Side-chain replacements in a nanobody directed at a DUF5615 domain

The target was a DUF5615 domain-containing protein from the PVC group, possibly a single domain of it: MKKVLIDECLPRRLIRDLHHYHVSTVPQRGWAGKKDSELLELASAEFDVFVTLDSNLAFQQNVSLLSLGIVVMHVKSSRYESLQPLIPSLVSTIENSVPGTVSDIG

The starting nanobody, numbered sequentially along its chain, was: QVQLQESGGGLVQAGGSLRLSCAASRSISGDYIMNWYRQPPGMQRELVATINDKGETAYADSVKGRFTISRDRARNTVYLQMNSLKPEDTGVYYCNALVFDDPTDPVYEYWGQGTQVTVSS

Predicted complex (target, then binder):
């Protein structure tokens, strides 16, 4: 079972759509507000995939050195309704994610 | 507004079985996920098994083939059947519910008080 971390900017309702995985959110781990480098270090130690809206995080960090795959969702809004059409792509991308890669959906 | 009450924990010999129950104080209709977590001595709480409102299940790798999560909708109760128990299954088992009342984001989370499971060698 892949372990998936969902960034704090994303709605917790995504947990329902990702029920085949062990899903946590950044706030659930007590990691809300941490600096990007610290967050990615913590996530790499425990998770296989990190899902975010923040493409700058991928640019600012050398993701290829991480044991973590990053999925960046491109949407006009972080509201669940804007994410819902991308859920099939999100599930497929999580399933096929490879450590040290960044995948873009949307 | 939902209270969860676990029962069925106890002391059991390795190789034995236990069935945990998690009773909800009221019906949870609509979209939800029910989870069993456990906290081994001196360790962080970990997800063990999950079941959603559609009856779809998933398990931690350490318990696959030995544990079965199920539910009885009429009794508002979720079960964890634990077979072939090992000493590493020892811990406090918690019932957890995520209730998705609003598609825009509010997720209501409820925890039980936990039930101790001790597996002796």

All structures and effects on binding described here were computed, not measured in a laboratory.

The first mutant was Asp31→Ser/Tyr59→Glu, and its predicted binding deteriorated relative to the starting nanobody, which remained the template (the best design so far). Neither the mutant, altered in CDR1 and CDR2, nor the template could be placed reliably on the target, so contacts offered no explanation.

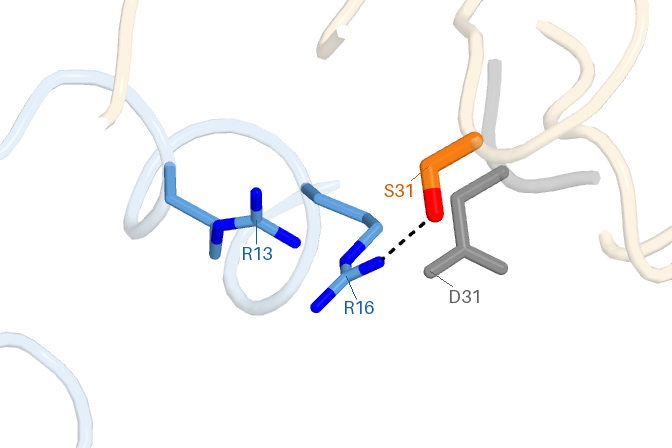
Asp31→Ser near target Arg13 and Arg16, with the old side chain gray, the new one orange and target residues blue, as in all close-ups. Only one of the repeated predictions is pictured each time, with dashes for its possible hydrogen bonds; the description keeps to bonds found in a majority of the models.

The Phe100→Asp mutant seemed, by prediction, to bind less strongly than the template. A carboxylate took the place of an aromatic ring in CDR3, and the binding mode remained unresolved.

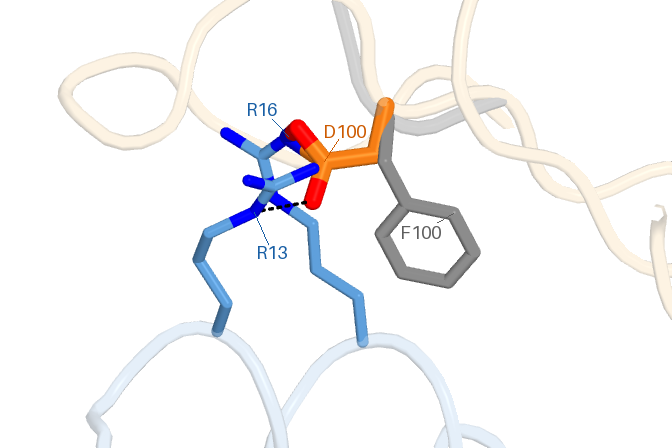
Phe100→Asp near target Arg13 and Arg16, with the old binder laid onto the new pose.

For Phe100→Ile, the computed verdict was an impaired binder. This replacement kept the position hydrophobic, but it too yielded no dependable complex to interpret.

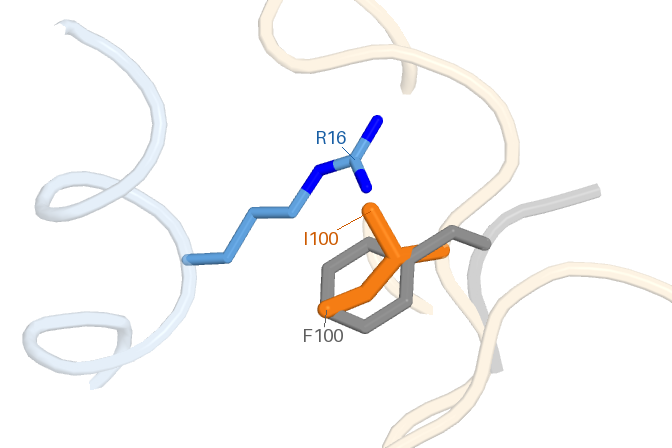
Phe100→Ile near target Arg16, with the old binder laid onto the new pose.

The model output for Ile33→Leu was improved binding. A well-defined complex appeared for the first time, with Leu33 of CDR1 resting against the target's helical Ile15 and loop residue His19. Leucine branches one carbon farther from the backbone than isoleucine, so the gain probably came from shape. This mutant became the template.

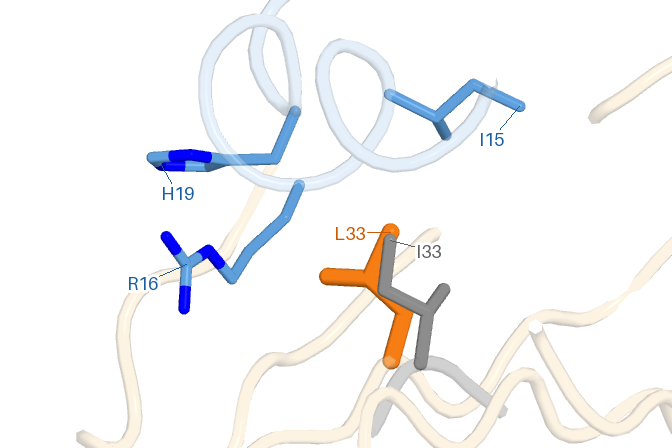
Ile33→Leu beside target Ile15, Arg16 and His19.

Asp53→Ser/Leu98→Arg made the binder far inferior to the template in predicted binding. Asp53 in CDR2 had lacked a consistent partner, while Leu98 in CDR3 had grazed target Arg12 and Ile15. The mutant had no reliable placement. A new positive charge near Arg12 may have been repelled, although the two replacements were not separated.

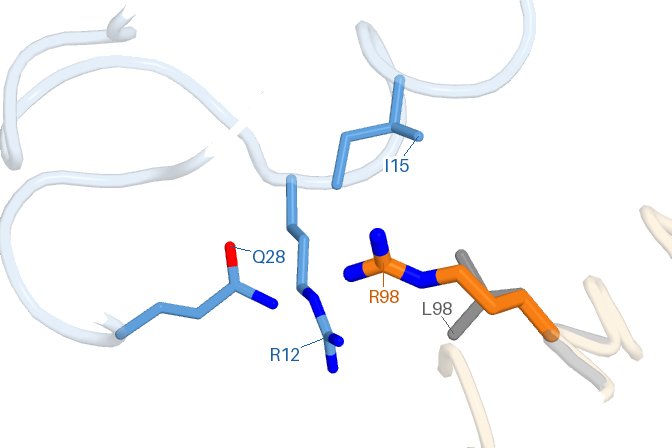
Leu98→Arg near target Arg12, Ile15 and Gln28, with the mutant laid onto the earlier pose.

The predicted consequence of Glu56→Ser/Ala58→Pro for complex formation was a gain. In CDR2, Glu56 had only leaned on target His19, whereas Ser56 also formed a hydrogen bond to it. Ala58 had touched target His20 alone, whereas Pro58 lay against both histidines. A short hydroxyl side chain and a rigid ring apparently suited this loop, though neither could be credited individually. Both entered the template.

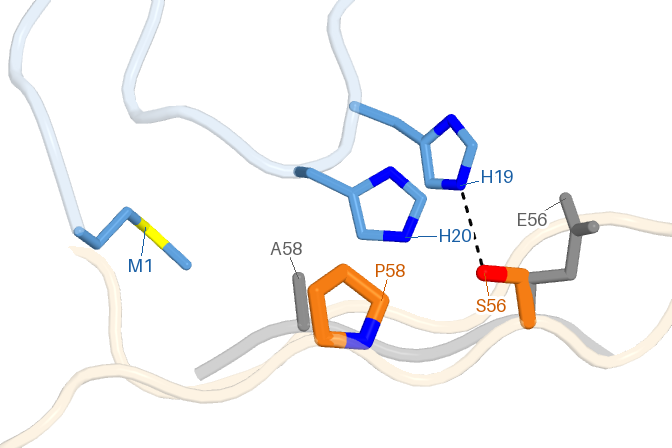
Glu56→Ser/Ala58→Pro with target Met1, His19 and His20.

When Phe100→Ile was tried on this template, modelled binding deteriorated sharply. Phe100 had lain against Arg13 and Arg16 of the target helix, with a backbone hydrogen bond to Arg13, and the mutant lost any defined binding mode. An aromatic face can stack on arginine's flat, charged guanidinium group, an interaction that isoleucine presumably could not reproduce.

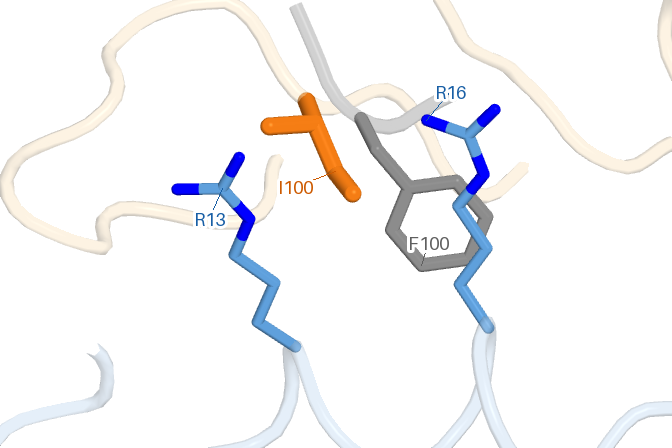
Phe100→Ile near target Arg13 and Arg16.

The Leu33→Tyr mutant appeared in the prediction to bind less strongly than the template. Leu33 had contacted target His19, but Tyr33 met Ile15 and Arg16 in a shifted pose. The nanobody's Tyr37 gained hydrogen bonds to target Ser24 and Gln28, while Ser56 lost its bond to His19 and Pro58 left both histidines. The larger ring seemed to have displaced CDR2 without adequate compensation.

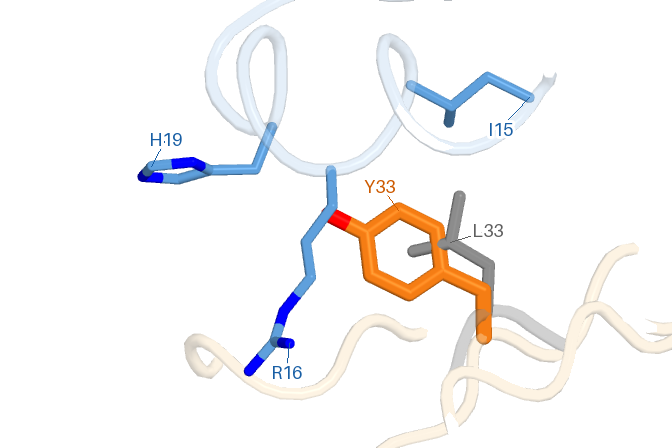
Leu33→Tyr with target Ile15, Arg16 and His19, the old binder being laid onto the new pose.

For Phe100→Leu/Asp105→Met, the computed verdict was a severely impaired binder. The pair removed from CDR3 both the ring on target Arg13 and Arg16 and a carboxylate that had brushed Arg13, and no credible complex remained. Loss of the ring could have sufficed, judging from the isoleucine mutant, but the lost charge may have contributed.

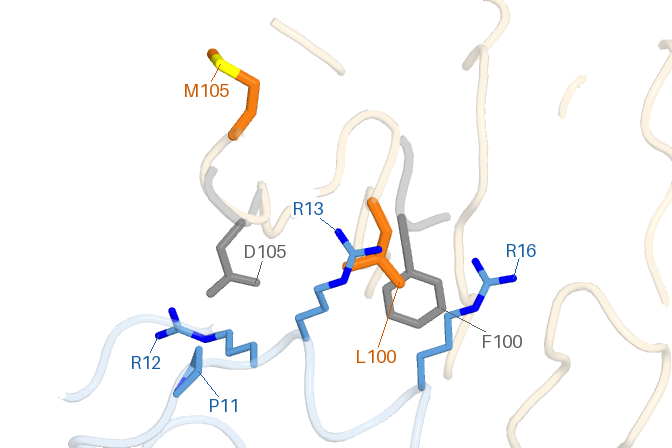
Phe100→Leu/Asp105→Met near target Pro11, Arg12, Arg13 and Arg16.

The model output for Asp31→Asn/Ser56→Glu was greatly weakened binding. Asp31 had formed salt bridges with target Arg13 and Arg16, which a neutral amide cannot do, and Ser56 had been hydrogen-bonded to His19. The mutant's position on the target became uncertain. Because an earlier template had docked with Glu56, suspicion fell on the lost charge at position 31, without proof.

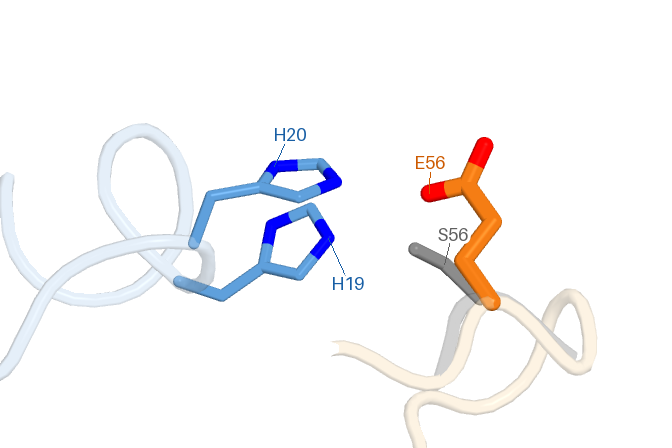
Ser56→Glu near target His19 and His20, with the mutant laid onto the earlier pose.

In terms of predicted binding, Phe100→Ser left the nanobody far inferior to the template. Serine offered little surface to replace the ring on target Arg13 and Arg16, and no firm pose was obtained.

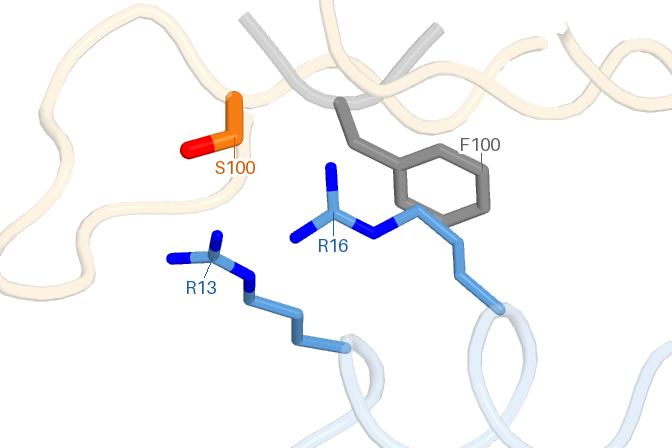
Phe100→Ser near target Arg13 and Arg16.

The computed consequence of Asp31→Pro/Asp105→Glu was a large loss in complex formation. The mutant could not be placed with confidence. Glutamate preserved the charge at position 105, previously at the fringe of target Arg13, whereas proline removed the partner of Arg13 and Arg16 and constrained the CDR1 backbone. Position 31 was thus the likelier cause, though again it was not tested alone.

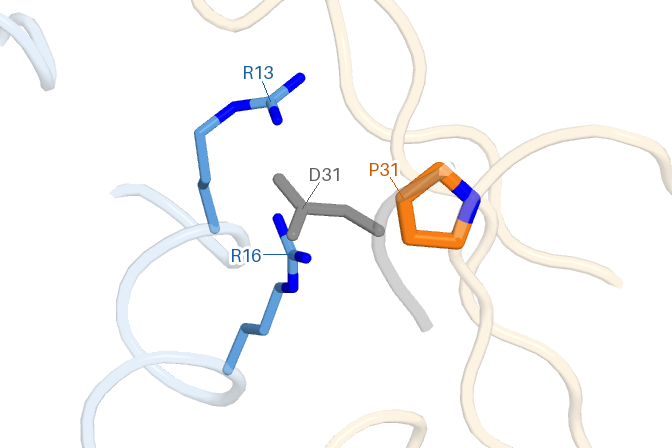
Asp31→Pro near target Arg13 and Arg16.

With Pro106→Glu, predicted binding improved greatly over the template. Pro106 in CDR3 had made no lasting contact, and Glu106 only skimmed target Arg13, but its neighbours engaged more fully. The nanobody's Asp102 exchanged a backbone hydrogen bond to Arg13 for salt bridges with Arg13 and Arg16, and Asp105 settled against Arg13. Removing the proline may have let the loop rearrange, while the added negative charge complemented the basic helix. This mutant became the template.

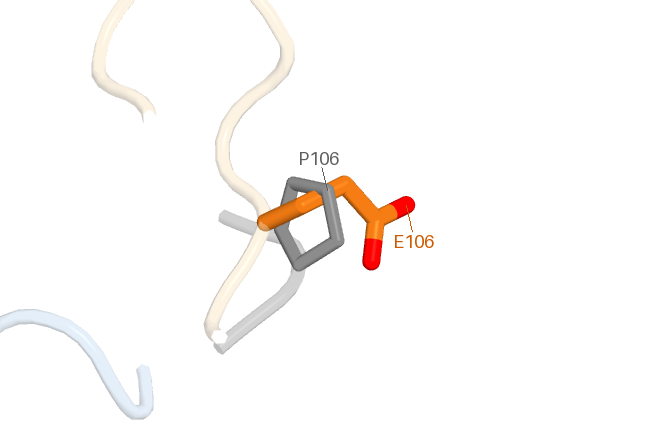
Pro106→Glu, with no target residue close enough to be drawn.

The Phe100→Met mutant seemed, in the model, to bind far less strongly than the new template. The contacts of Phe100 with target Arg13 and Arg16 gave way to an undefined complex. Even a long, adaptable hydrophobic chain did not substitute, strengthening the inference that the flat aromatic ring mattered.

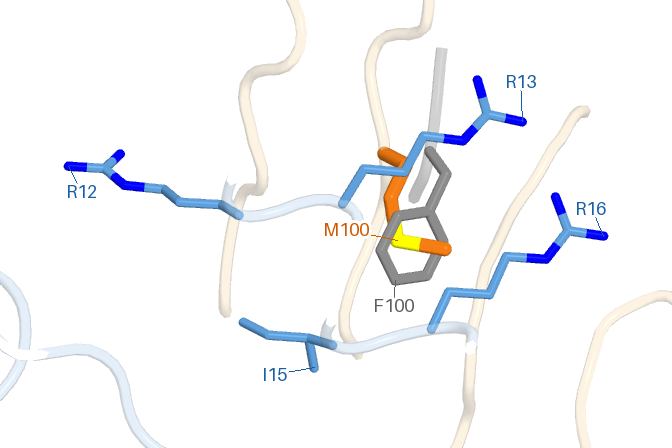
Phe100→Met near target Arg12, Arg13, Ile15 and Arg16.

For Leu33→Arg, the predicted verdict was a much poorer binder. A compact nonpolar contact with target His19 was replaced by a long cation, and the pose was no longer trustworthy. Both length and charge were plausibly unwelcome so near the target's arginines.

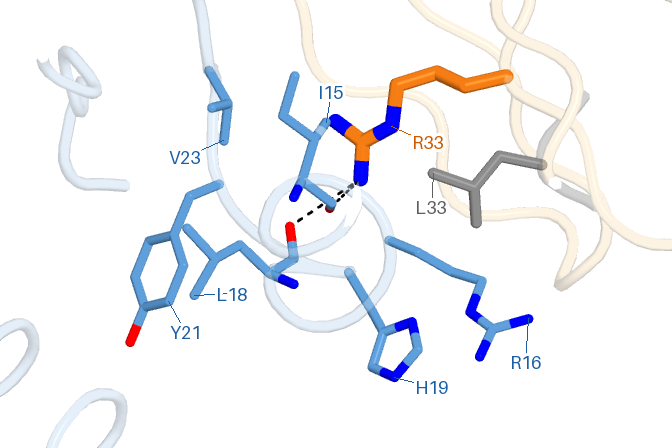
Leu33→Arg near target Ile15, Arg16, Leu18, His19, Tyr21 and Val23.

The model output for Asp102→Trp/Glu109→Asp was heavily impaired binding. Trp102 lay against target Arg13, Arg16 and Tyr80 and made a backbone hydrogen bond to Arg13, but both salt bridges of Asp102 were gone. The nanobody's Lys54 also came close to the like-charged Arg16. Since Asp109 in CDR3 retained the salt bridge of Glu109 to target Arg12, the damage more probably arose at position 102, where bulk apparently could not replace charge.

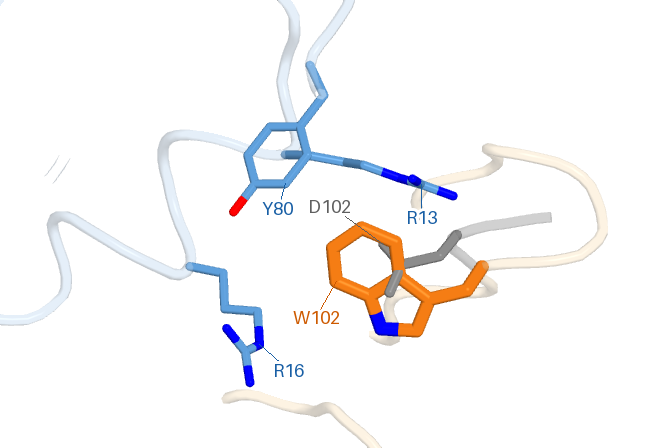
Asp102→Trp with target Arg13, Arg16 and Tyr80.

Ser56→Tyr was expected to make the binder far inferior to the template. Tyr56 touched target His19 and His20 but lacked the serine's hydrogen bond, and the pose moved. The nanobody's Asn52 gained a hydrogen bond to the His19 backbone, and Asp53 and Asp102 came to rest on Arg16 and Arg13, respectively. However, Leu33 lost His19 and Pro58 lost both histidines, suggesting that the bulky ring had crowded out its neighbours.

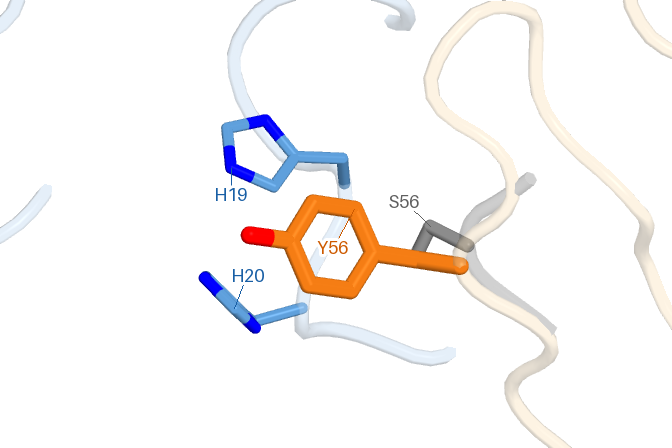
Ser56→Tyr with target His19 and His20, the old binder being laid onto the new pose.

The predicted consequence of Asp102→Glu/Asp105→Ala was a large loss of binding. Glu102 still paired with target Arg13 and Arg16, but Ala105 only grazed Arg13, with which Asp105 had formed a close contact and a salt bridge. The nanobody also lost the packing of Ser56 on His19 and the backbone hydrogen bond from Val107 to Arg12. Either the missing charge or the longer side chain could have unsettled the interface.

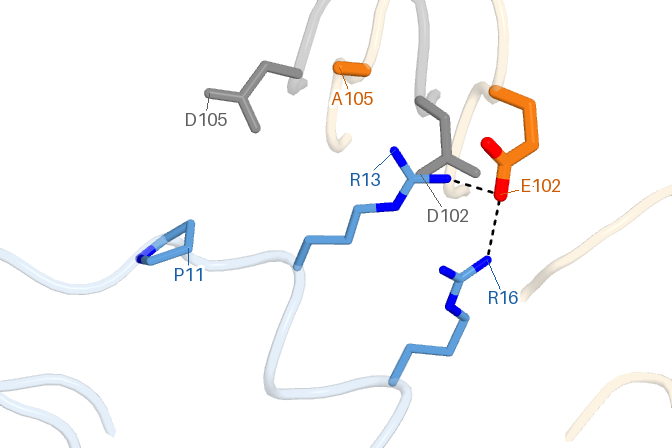
Asp102→Glu/Asp105→Ala with target Pro11, Arg13 and Arg16.

With Leu33→Lys, modelled binding deteriorated steeply. As with arginine, a positive side chain replaced the leucine on target His19 and no reliable complex remained, consistent with a site preferring a modest nonpolar group.

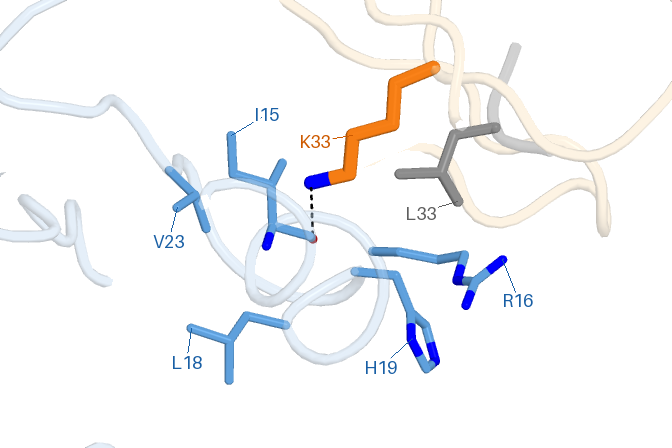
Leu33→Lys near target Ile15, Arg16, Leu18, His19 and Val23.

The best design overall therefore carried Ile33→Leu/Glu56→Ser/Ala58→Pro/Pro106→Glu. It had a confidently modelled interface and was predicted to bind far better than the starting nanobody.

Its sequence was: QVQLQESGGGLVQAGGSLRLSCAASRSISGDYLMNWYRQPPGMQRELVATINDKGSTPYADSVKGRFTISRDRARNTVYLQMNSLKPEDTGVYYCNALVFDDPTDEVYEYWGQGTQVTVSS

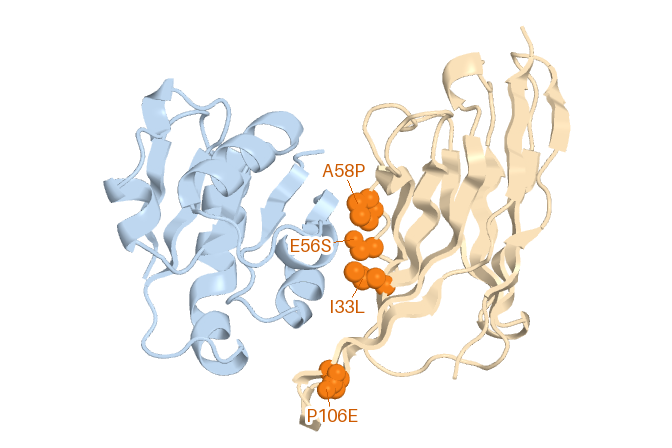
The final complex, with the target pale blue, the binder pale orange and side chains differing from the start shown as orange spheres.

The predictions favored a binder that met the target's helical arginines with carboxylates and an aromatic ring. On the nanobody, Asp31 paired with Arg16, Asp102 with Arg13 and Arg16, Asp105 with Arg13, and Glu109 with Arg12, while Val107 lay against Arg12 and Arg13. Phe100 covered Arg13 and Arg16, and no non-aromatic replacement matched it. Glutamate was preferred to proline at position 106, apparently for its effect on neighbouring residues. The target's His19 and His20 were best served by compact side chains: leucine at 33, a hydrogen-bonding serine at 56 and proline at 58. Framework Leu47 and Asp61 added contacts with target His22 and the Met1 backbone, respectively, but were never varied. The predictions argued against positive charge at 33, tyrosine at 33 or 56, and loss of the ring at 100. On the weaker evidence of paired replacements, they also disfavored arginine at 98 and removal of the negative charge at 31, 102 or 105.